# Designing a nanobody against antibiotic biosynthesis monooxygenase

Our target is antibiotic biosynthesis monooxygenase: MLINAVVYTVPEDRADEVERMFAELAAASRKEPGCLGYEVMRGGEGARGTFALFEKWRDQAALDEHMAAEHFIRLGLNGVRPIATGRTAVKGALVA

Our starting nanobody, numbered sequentially along its chain: EVQLVESGGGLVQAGGSLRLSCVASGIDIDNRLIAWYRQPPGNERDWVATIFKNRTNYADSVKGRFTVSRDNAKNTLYLQMNSLEPEDTATYYCWDDDEDIWGQGTLVTVSS

Predicted complex (target, then binder):
């Protein structure tokens, strides 16, 4: 199992739009055979432009397939990425 | 230090061709998702093309006209742009997914 944990920052006046993009991306990603889980949170008060993604993939090959998928390209690369002001990602193993 | 440096932009007439280069340092471009974006004047940055391992993907607006490739020995990403249209006028950036690093951009102007 491979975890991809990602934090995005976006302008708060674009955050509702980004939330809708992430909701669609998560729904499509959960249908991938290699996806074991795909969760998105939006920050609370004082952090409404912050989103965190917790993605569970069967292995690296599954994550590779995700990064080539139409929904990742449309919603990730051409949707959220041009809006975002920052992104941090960590790949690793599930500990608990 | 990780850097991406674009070059090869310029003025070209509609129907013409250009090849852009993105030279990477501080990272090895093999096995990474690297992409070309463009920012038309007064507009947001748009995704153009991605290379990831042996896979390439293109925006609908450039399919059949643009080709992304890489030379791992030179640590360089290329964007071959053919059949250029005035709507292709933009600053072109390369971007590395893992580091979230952008180059400085190279301007392409397509005159009618």
């Amino acid at each position: 199992m491979l975890i991809n944990a990602v934090v995005y920052t976006v302008p708060e006046d674009r955050a509702d739009e980004v939330e809708r993009m992430f909701a669609e991306l998560a729904a499509a990603s959960r249908k991938e055979p290699g996806c074991l889980g795909y969760e998105v949170m939006r920050g609370g008060e004082g952090a409404r432009g912050t989103f965190a993604l917790f993605e569970k993939w069967r292995d690296q090959a599954a994550l590779d397939e995700h990064m080539a998928a139409e929904h990742f390209i449309r919603l990730g690369l051409n949707g959220v990425r041009p809006i975002a002001t920052g992104r941090t990602a960590v790949k690793g193993a599930l500990v608990a | 230090e990780v850097q991406l440096v674009e070059s090869g932009g310029g003025l070209v007439q509609a129907g013409g061709s250009l090849r852009l280069s993105c030279v990477a340092s501080g990272i090895d471009i093999d096995n990474r998702l690297i992409a070309w974006y463009r920012q038309p004047p007064g507009n947001e940055r748009d995704w153009v093309a991605t290379i990831f391992k042996n896979r390439t993907n293109y925006a609908d607006s450039v399919k059949g006209r643009f080709t992304v490739s890489r030379d791992n020995a030179k640590n360089t990403l290329y964007l071959q742009m053919n059949s250029l249209e005035p709507e292709d006028t933009a600053t072109y950036y390369c971007w590395d997914d893992d580091e979230d690093i952008w180059g400085q951009g190279t301007l392409v102007t397509v005159s009618s």

Every structure and binding effect we discuss is a computer prediction, not a measurement.

## 1. D98N and D100N

We begin in the binder's CDR3, where D98 forms a salt bridge with the target's K91, and D100 pairs with R81 and hydrogen-bonds to the backbone of R87. Both become asparagine.

With these replacements, predicted affinity falls sharply. N98 only grazes K91, and N100 merely rests against R87. Asparagine keeps the shape but drops the charge, which probably matters on this basic patch.

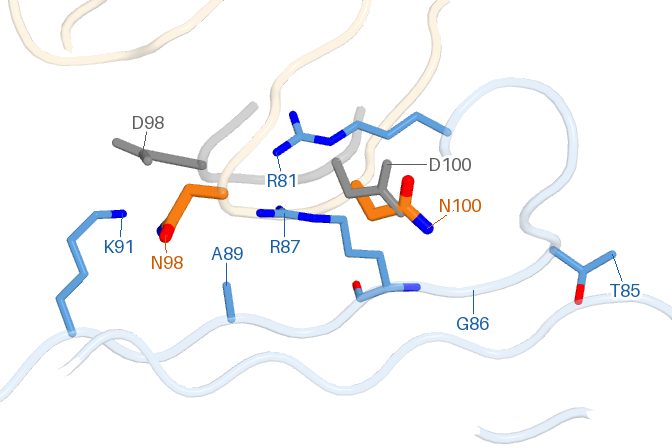
D98N and D100N near the target's R81, R87 and K91, with old side chains gray, new ones orange and target residues blue. These views use one predicted model apiece and draw its polar contacts as dashes; a bond that most other predictions lack is treated as absent in the text.

## 2. L33F and F52S

In CDR1, L33 lies against the target's M67 and F72; in CDR2, F52 covers D64 and M67. We try L33F with F52S.

Put simply, the binder is predicted to stick less tightly. F33 trades F72 for L77, S52 makes no lasting contact, and the neighboring K53 loses its salt bridge to D64. Serine may be too small and polar to cover the methionine.

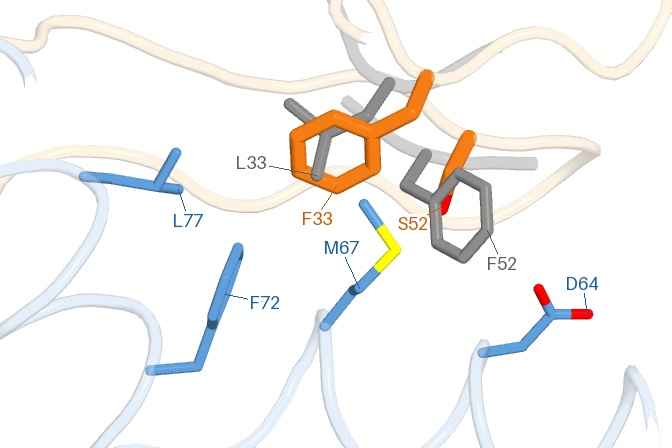
L33F and F52S beside the target's D64, M67, F72 and L77.

## 3. R55Q and D98N

Now take CDR2's R55, which pairs with the target's E65 and leans on A68, and D98, the partner of K91. Both become neutral amides.

Under R55Q and D98N, predicted binding is much worse. No reliable pose emerges, so we have no contacts to read. Giving up salt bridges in both loops is a plausible cause.

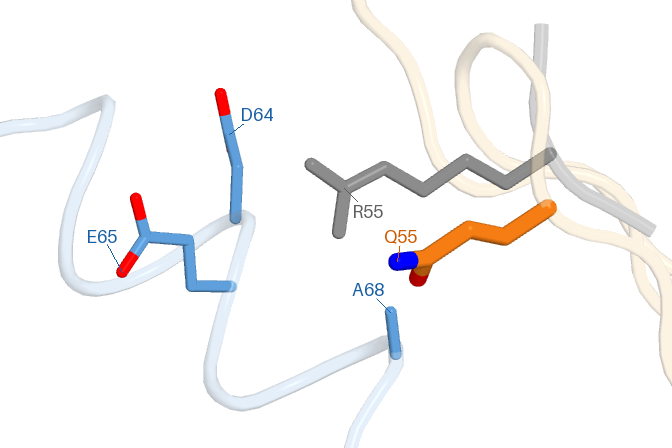
R55Q with the target's D64, E65 and A68.

## 4. F52R and R55T

Here the arginine moves within CDR2. F52R replaces the ring over the target's D64 and M67, while R55T removes the partner of E65.

With this exchange, the modelled affinity falls. R52 forms a salt bridge with D64 and still touches M67, but T55 hardly reaches A68. The new charge pair apparently cannot repay what is given up.

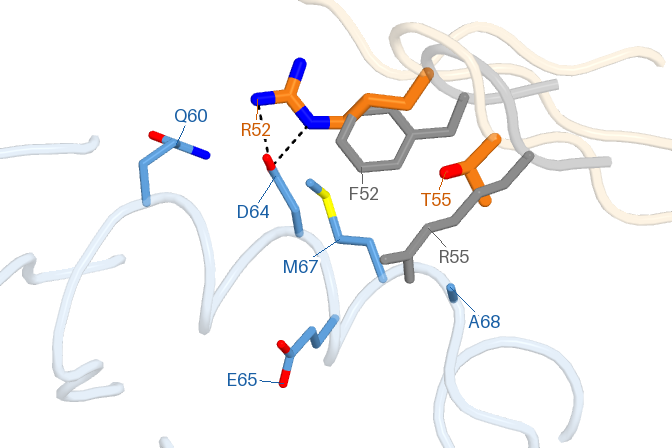
F52R and R55T near the target's D64, E65, M67 and A68.

## 5. K53H and D100Y

CDR2's K53 pairs with the target's D64, and CDR3's D100 holds R81 and the backbone of R87. We look at K53H with D100Y.

In short, we expect this binder to stick far less tightly. It has no dependable pose. Histidine is mostly neutral and tyrosine is bulky and uncharged, so lost charge pairing may be responsible.

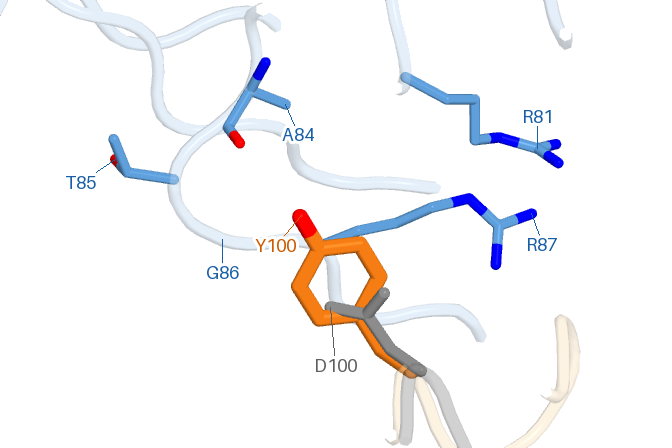
D100Y with the target's R81 and the stretch from A84 to R87.

## 6. F52V and D98E

F52V shrinks the side chain covering the target's D64 and M67, while D98E lengthens the acid paired with K91.

Under these replacements, computed binding is worse. V52 just brushes A68, E98 scarcely meets K91, and the binder's D100 loses its bond to the R87 backbone. In this setting, neither new side chain seems to reach the old partners well.

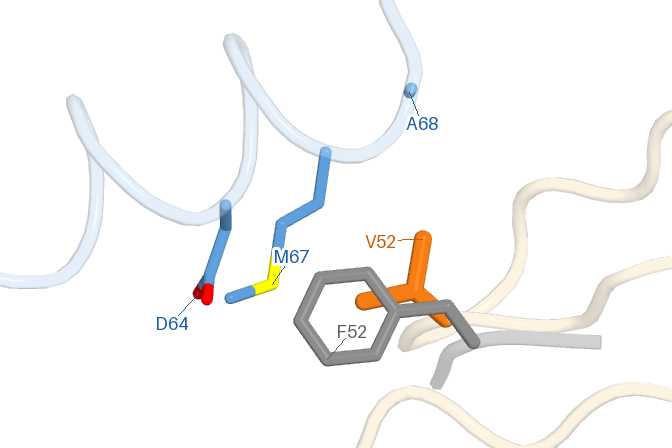
F52V beside the target's D64, M67 and A68.

## 7. L33I and W95G

L33I reshapes the leucine against the target's M67 and F72. W95G removes the CDR3 ring that lies on L77 and R81.

With this pair, predicted affinity drops steeply. I33 keeps the leucine's partners, but G95 has no stable contact and the binder shifts, pulling its framework residues Y37 and W47 off L77. The missing tryptophan is the likelier culprit, since a large ring can brace a whole interface.

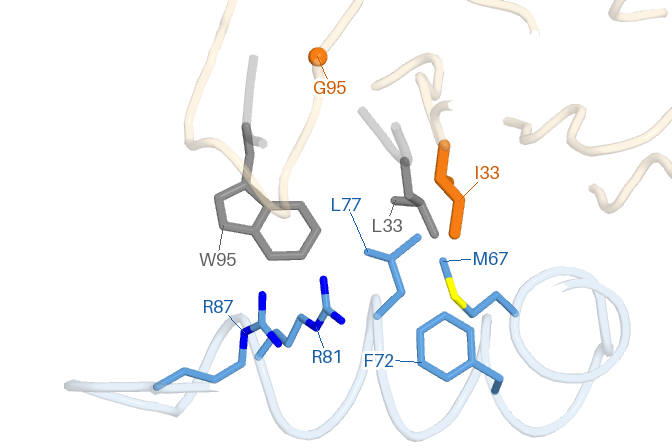
L33I and W95G among the target's M67, F72, L77, R81 and R87.

## 8. F52W and N57G

Back in CDR2, F52W enlarges the ring on the target's D64 and M67, and N57G removes the side chain touching I73.

Put simply, the predicted grip is far weaker. W52 keeps the same partners, while G57 lets go of the target. Glycine may also loosen the loop, or tryptophan may crowd it; the contacts alone hardly explain so large a loss.

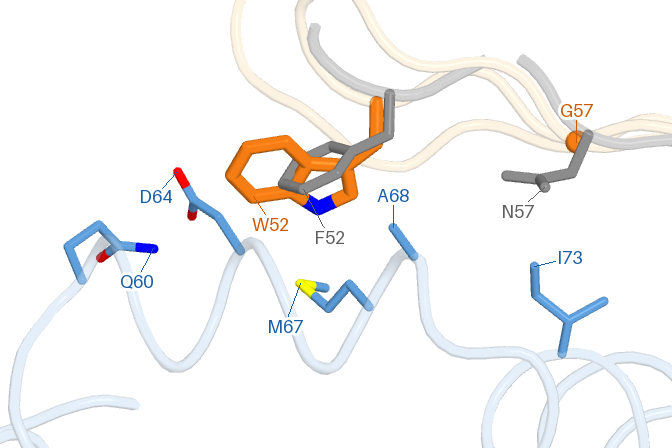
F52W and N57G near the target's D64, M67, A68 and I73.

## 9. T50L and R55M

CDR2's T50 sits against the target's L77, and R55 meets E65 and A68. T50L and R55M make both more hydrophobic.

Under these changes, modelled binding is much worse. L50 touches I73 instead, and M55 lies along D64, E65 and A68 without a salt bridge. The binder's L33 also loses F72, and D100 loses the R87 backbone, suggesting that extra bulk at 50 may disturb the fit.

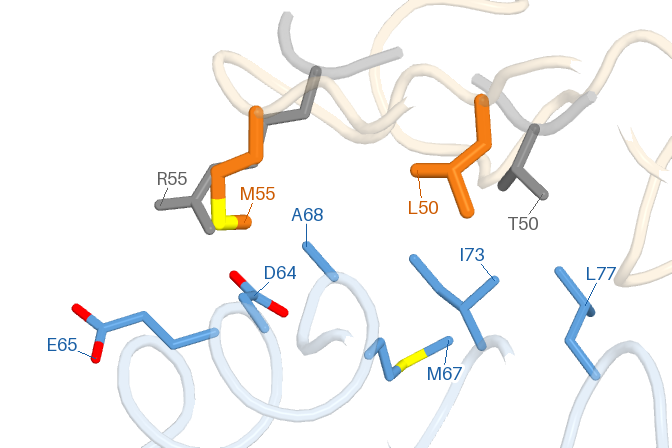
T50L and R55M with the target's D64, E65, A68, I73 and L77.

## 10. L33H and D97V

L33H puts a polar ring where leucine meets the target's M67 and F72. D97V removes the acid of a CDR3 residue that holds R87 through a salt bridge and a backbone hydrogen bond.

With these replacements, expected affinity falls a long way. H33 touches D64 and M67, while V97 settles on M67, F72 and L77 and bonds through its backbone to R81. The binder's W47 and T50 both lose L77, so the new packing seems to come at the expense of the old.

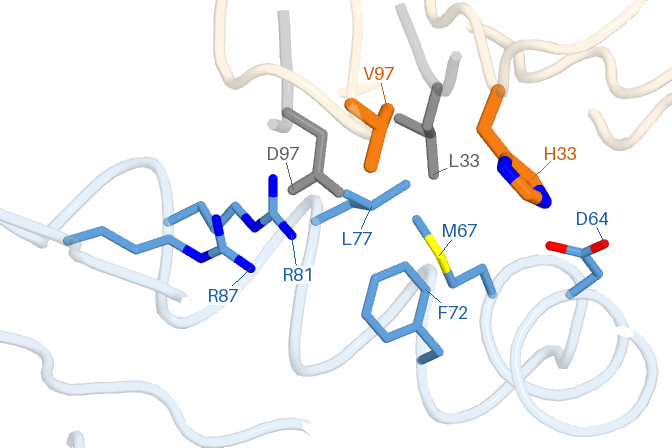
L33H and D97V near the target's M67, F72, L77, R81 and R87.

## 11. R55F and D98E

R55F places an aromatic ring where arginine meets the target's E65 and A68. D98E again lengthens the partner of K91.

In plain terms, the binder is predicted to stick more tightly, and this variant becomes the running best. F55 lies across D64, E65 and A68, while E98 has no persistent contact. The binder's L33 moves from F72 to L77, and Y37 now hydrogen-bonds to N78. A flat ring may suit this helical surface, but we cannot divide the credit between the replacements.

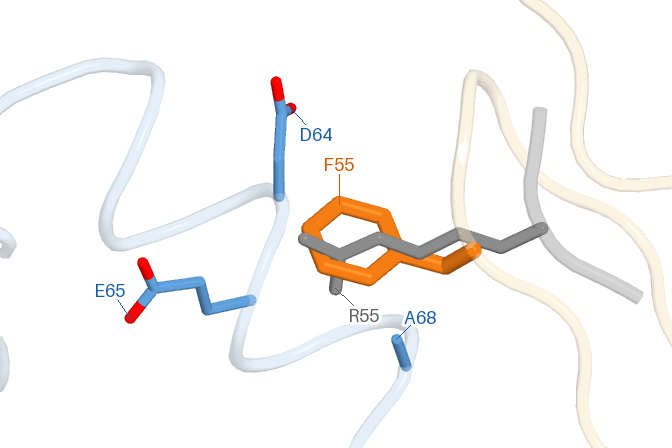
R55F beside the target's D64, E65 and A68.

## 12. F52V and D97H

We now carry F55 and E98. In this design, F52 still covers the target's D64 and M67, and D97 holds R81 by a salt bridge and a backbone hydrogen bond. We add F52V and D97H.

Under this pair, predicted binding is better, giving us a new running best. V52 keeps both partners, unlike in variant 6, so its surroundings seem to matter. H97 packs against L77, R81 and R87 and hydrogen-bonds to both arginines, and the binder's L33 regains F72. Histidine plausibly suits a spot where hydrophobic and polar surfaces meet.

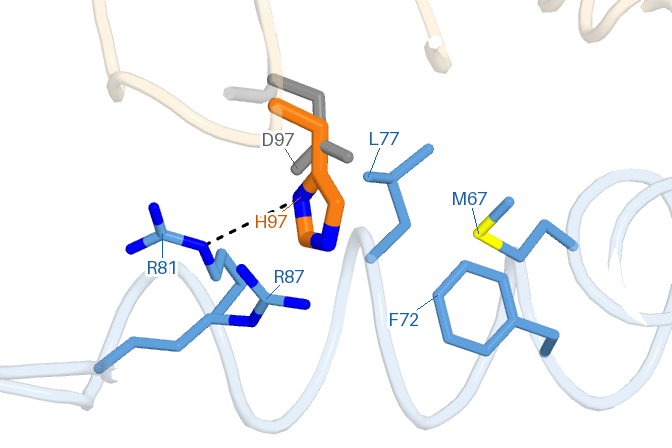
D97H among the target's M67, F72, L77, R81 and R87.

## 13. L33R and F55L

With V52 and H97 also in place, L33 touches the target's M67, F72 and L77, and F55 rests on D64 and E65. We try L33R and F55L.

With these, computed affinity drops sharply, and no convincing pose is found. Forcing arginine's charge into a hydrophobic cluster is the likeliest trouble, though the loss of the ring at 55 may contribute.

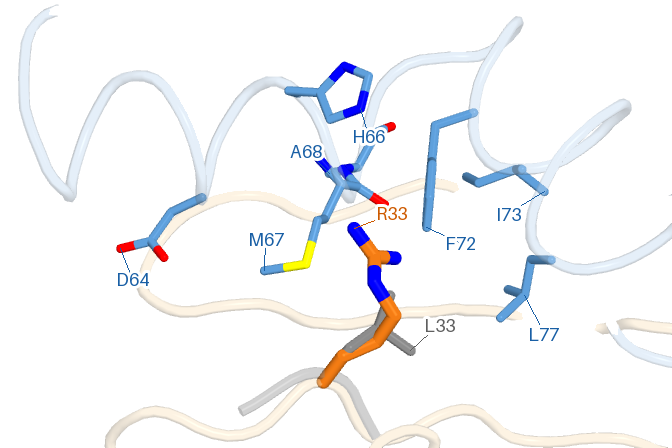
L33R, laid onto the earlier design's pose, near the target's M67, F72 and L77.

## 14. N57T and E98D

N57 now hydrogen-bonds to the backbone of the target's A68 and touches I73, while E98 only skims R81 and R87. We make N57T and restore the aspartate with E98D.

Put simply, the modelled hold is weaker. T57 keeps the hydrogen bond but loses I73, D98 stays at the fringe near R87 and K91, and the binder's L33 loses L77. Thinner hydrophobic packing may account for the decline.

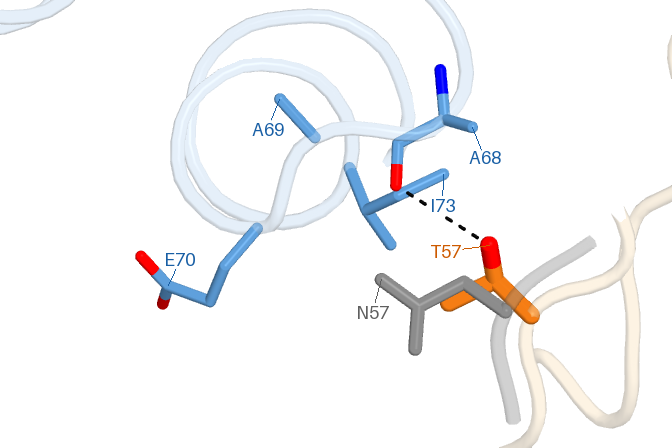
N57T with the target's A68, A69, E70 and I73.

## 15. V52F and F55R

V52 lies on the target's D64 and M67, and F55 on D64 and E65. V52F and F55R return CDR2 to its starting sequence.

Under this reversal, predicted binding is essentially unaffected, and we keep the running best. F52 takes over the valine's partners, and R55 recovers E65 and A68. Notice that this variant differs from the start only by D97H and D98E, which suggests that the CDR3 pair can supply the gain with either version of CDR2.

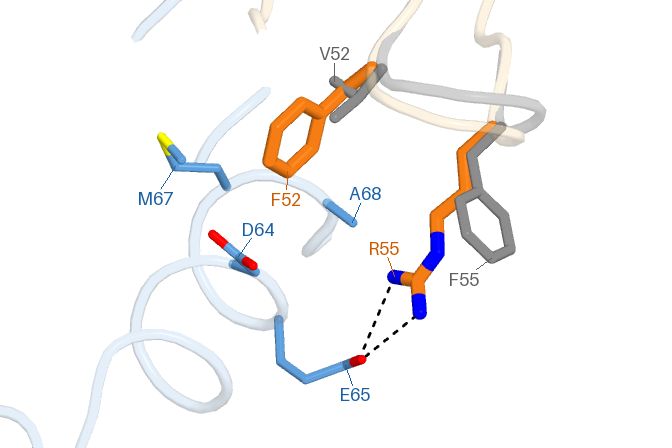
V52F and F55R near the target's D64, E65, M67 and A68, with the old binder laid onto the new pose.

## 16. F55L and H97F

F55L replaces the ring on the target's D64 and E65. H97F replaces the histidine that touches L77 and hydrogen-bonds to R81 and R87.

With these replacements, predicted affinity falls. L55 covers D64, E65 and A68, and F97 extends its packing to M67 and F72, but keeps only the backbone bond to R81. Broader hydrophobic contact apparently does not make up for histidine's polar bonds, though L55 could share the blame.

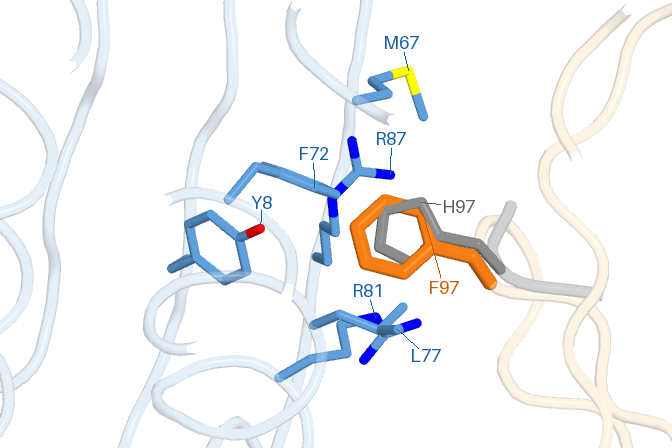
F55L's companion replacement, H97F, among the target's M67, F72, L77, R81 and R87.

## 17. T50W and F55N

T50 now sits just within reach of the target's M67, I73 and L77, while F55 lies on D64 and E65. We try T50W with F55N.

In short, this binder is expected to stick far less tightly, and it finds no trustworthy pose. Tryptophan may overfill the space at 50, while asparagine offers neither a ring nor a charge at 55.

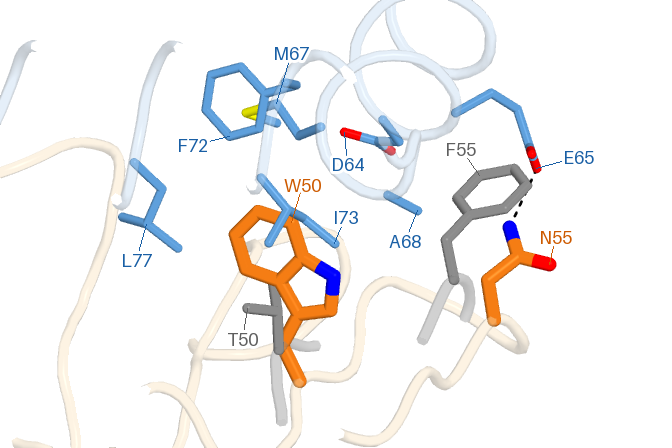
T50W and F55N near the target's D64, E65, M67, I73 and L77.

## What this target wants

The overall best is variant 12, which carries F52V, R55F, D97H and D98E and is predicted to bind better than the start, with a confidently modelled interface: EVQLVESGGGLVQAGGSLRLSCVASGIDIDNRLIAWYRQPPGNERDWVATIVKNFTNYADSVKGRFTVSRDNAKNTLYLQMNSLEPEDTATYYCWDHEEDIWGQGTLVTVSS

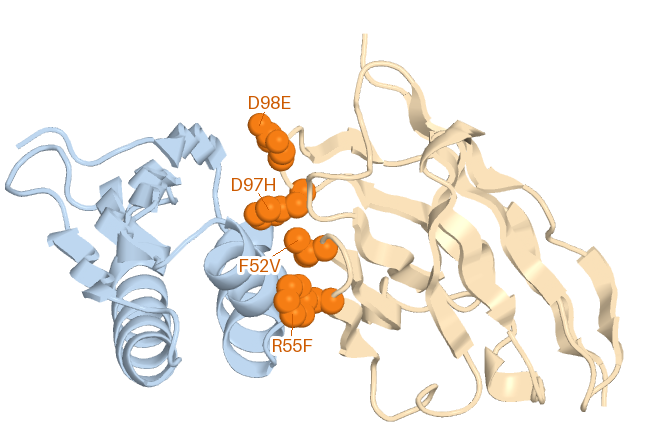
The whole final complex, with the target pale blue, the binder pale orange and the side chains that differ from the start as orange spheres.

Because our replacements come in pairs, advice on any single position is an inference. The predictions favor hydrophobic cover for the target's helical M67, F72, I73 and L77, supplied by the binder's L33, W47 and W95. Alongside these, the binder's Y37 hydrogen-bonds to N78, and N57 bonds to the A68 backbone while touching I73.

At the target's acidic D64 and E65, the predictions accept either V52 with F55 or F52 with R55, with K53 retained. At its basic R81 and R87, they favor a ring that can both pack and hydrogen-bond at binder position 97, and an acid at 100. E98 stays, although it makes little direct contact.

They disfavor designs that put polar or charged side chains at 33, add bulk at 50, cut 57 or 95 down to glycine, or neutralize the acids at 98 and 100.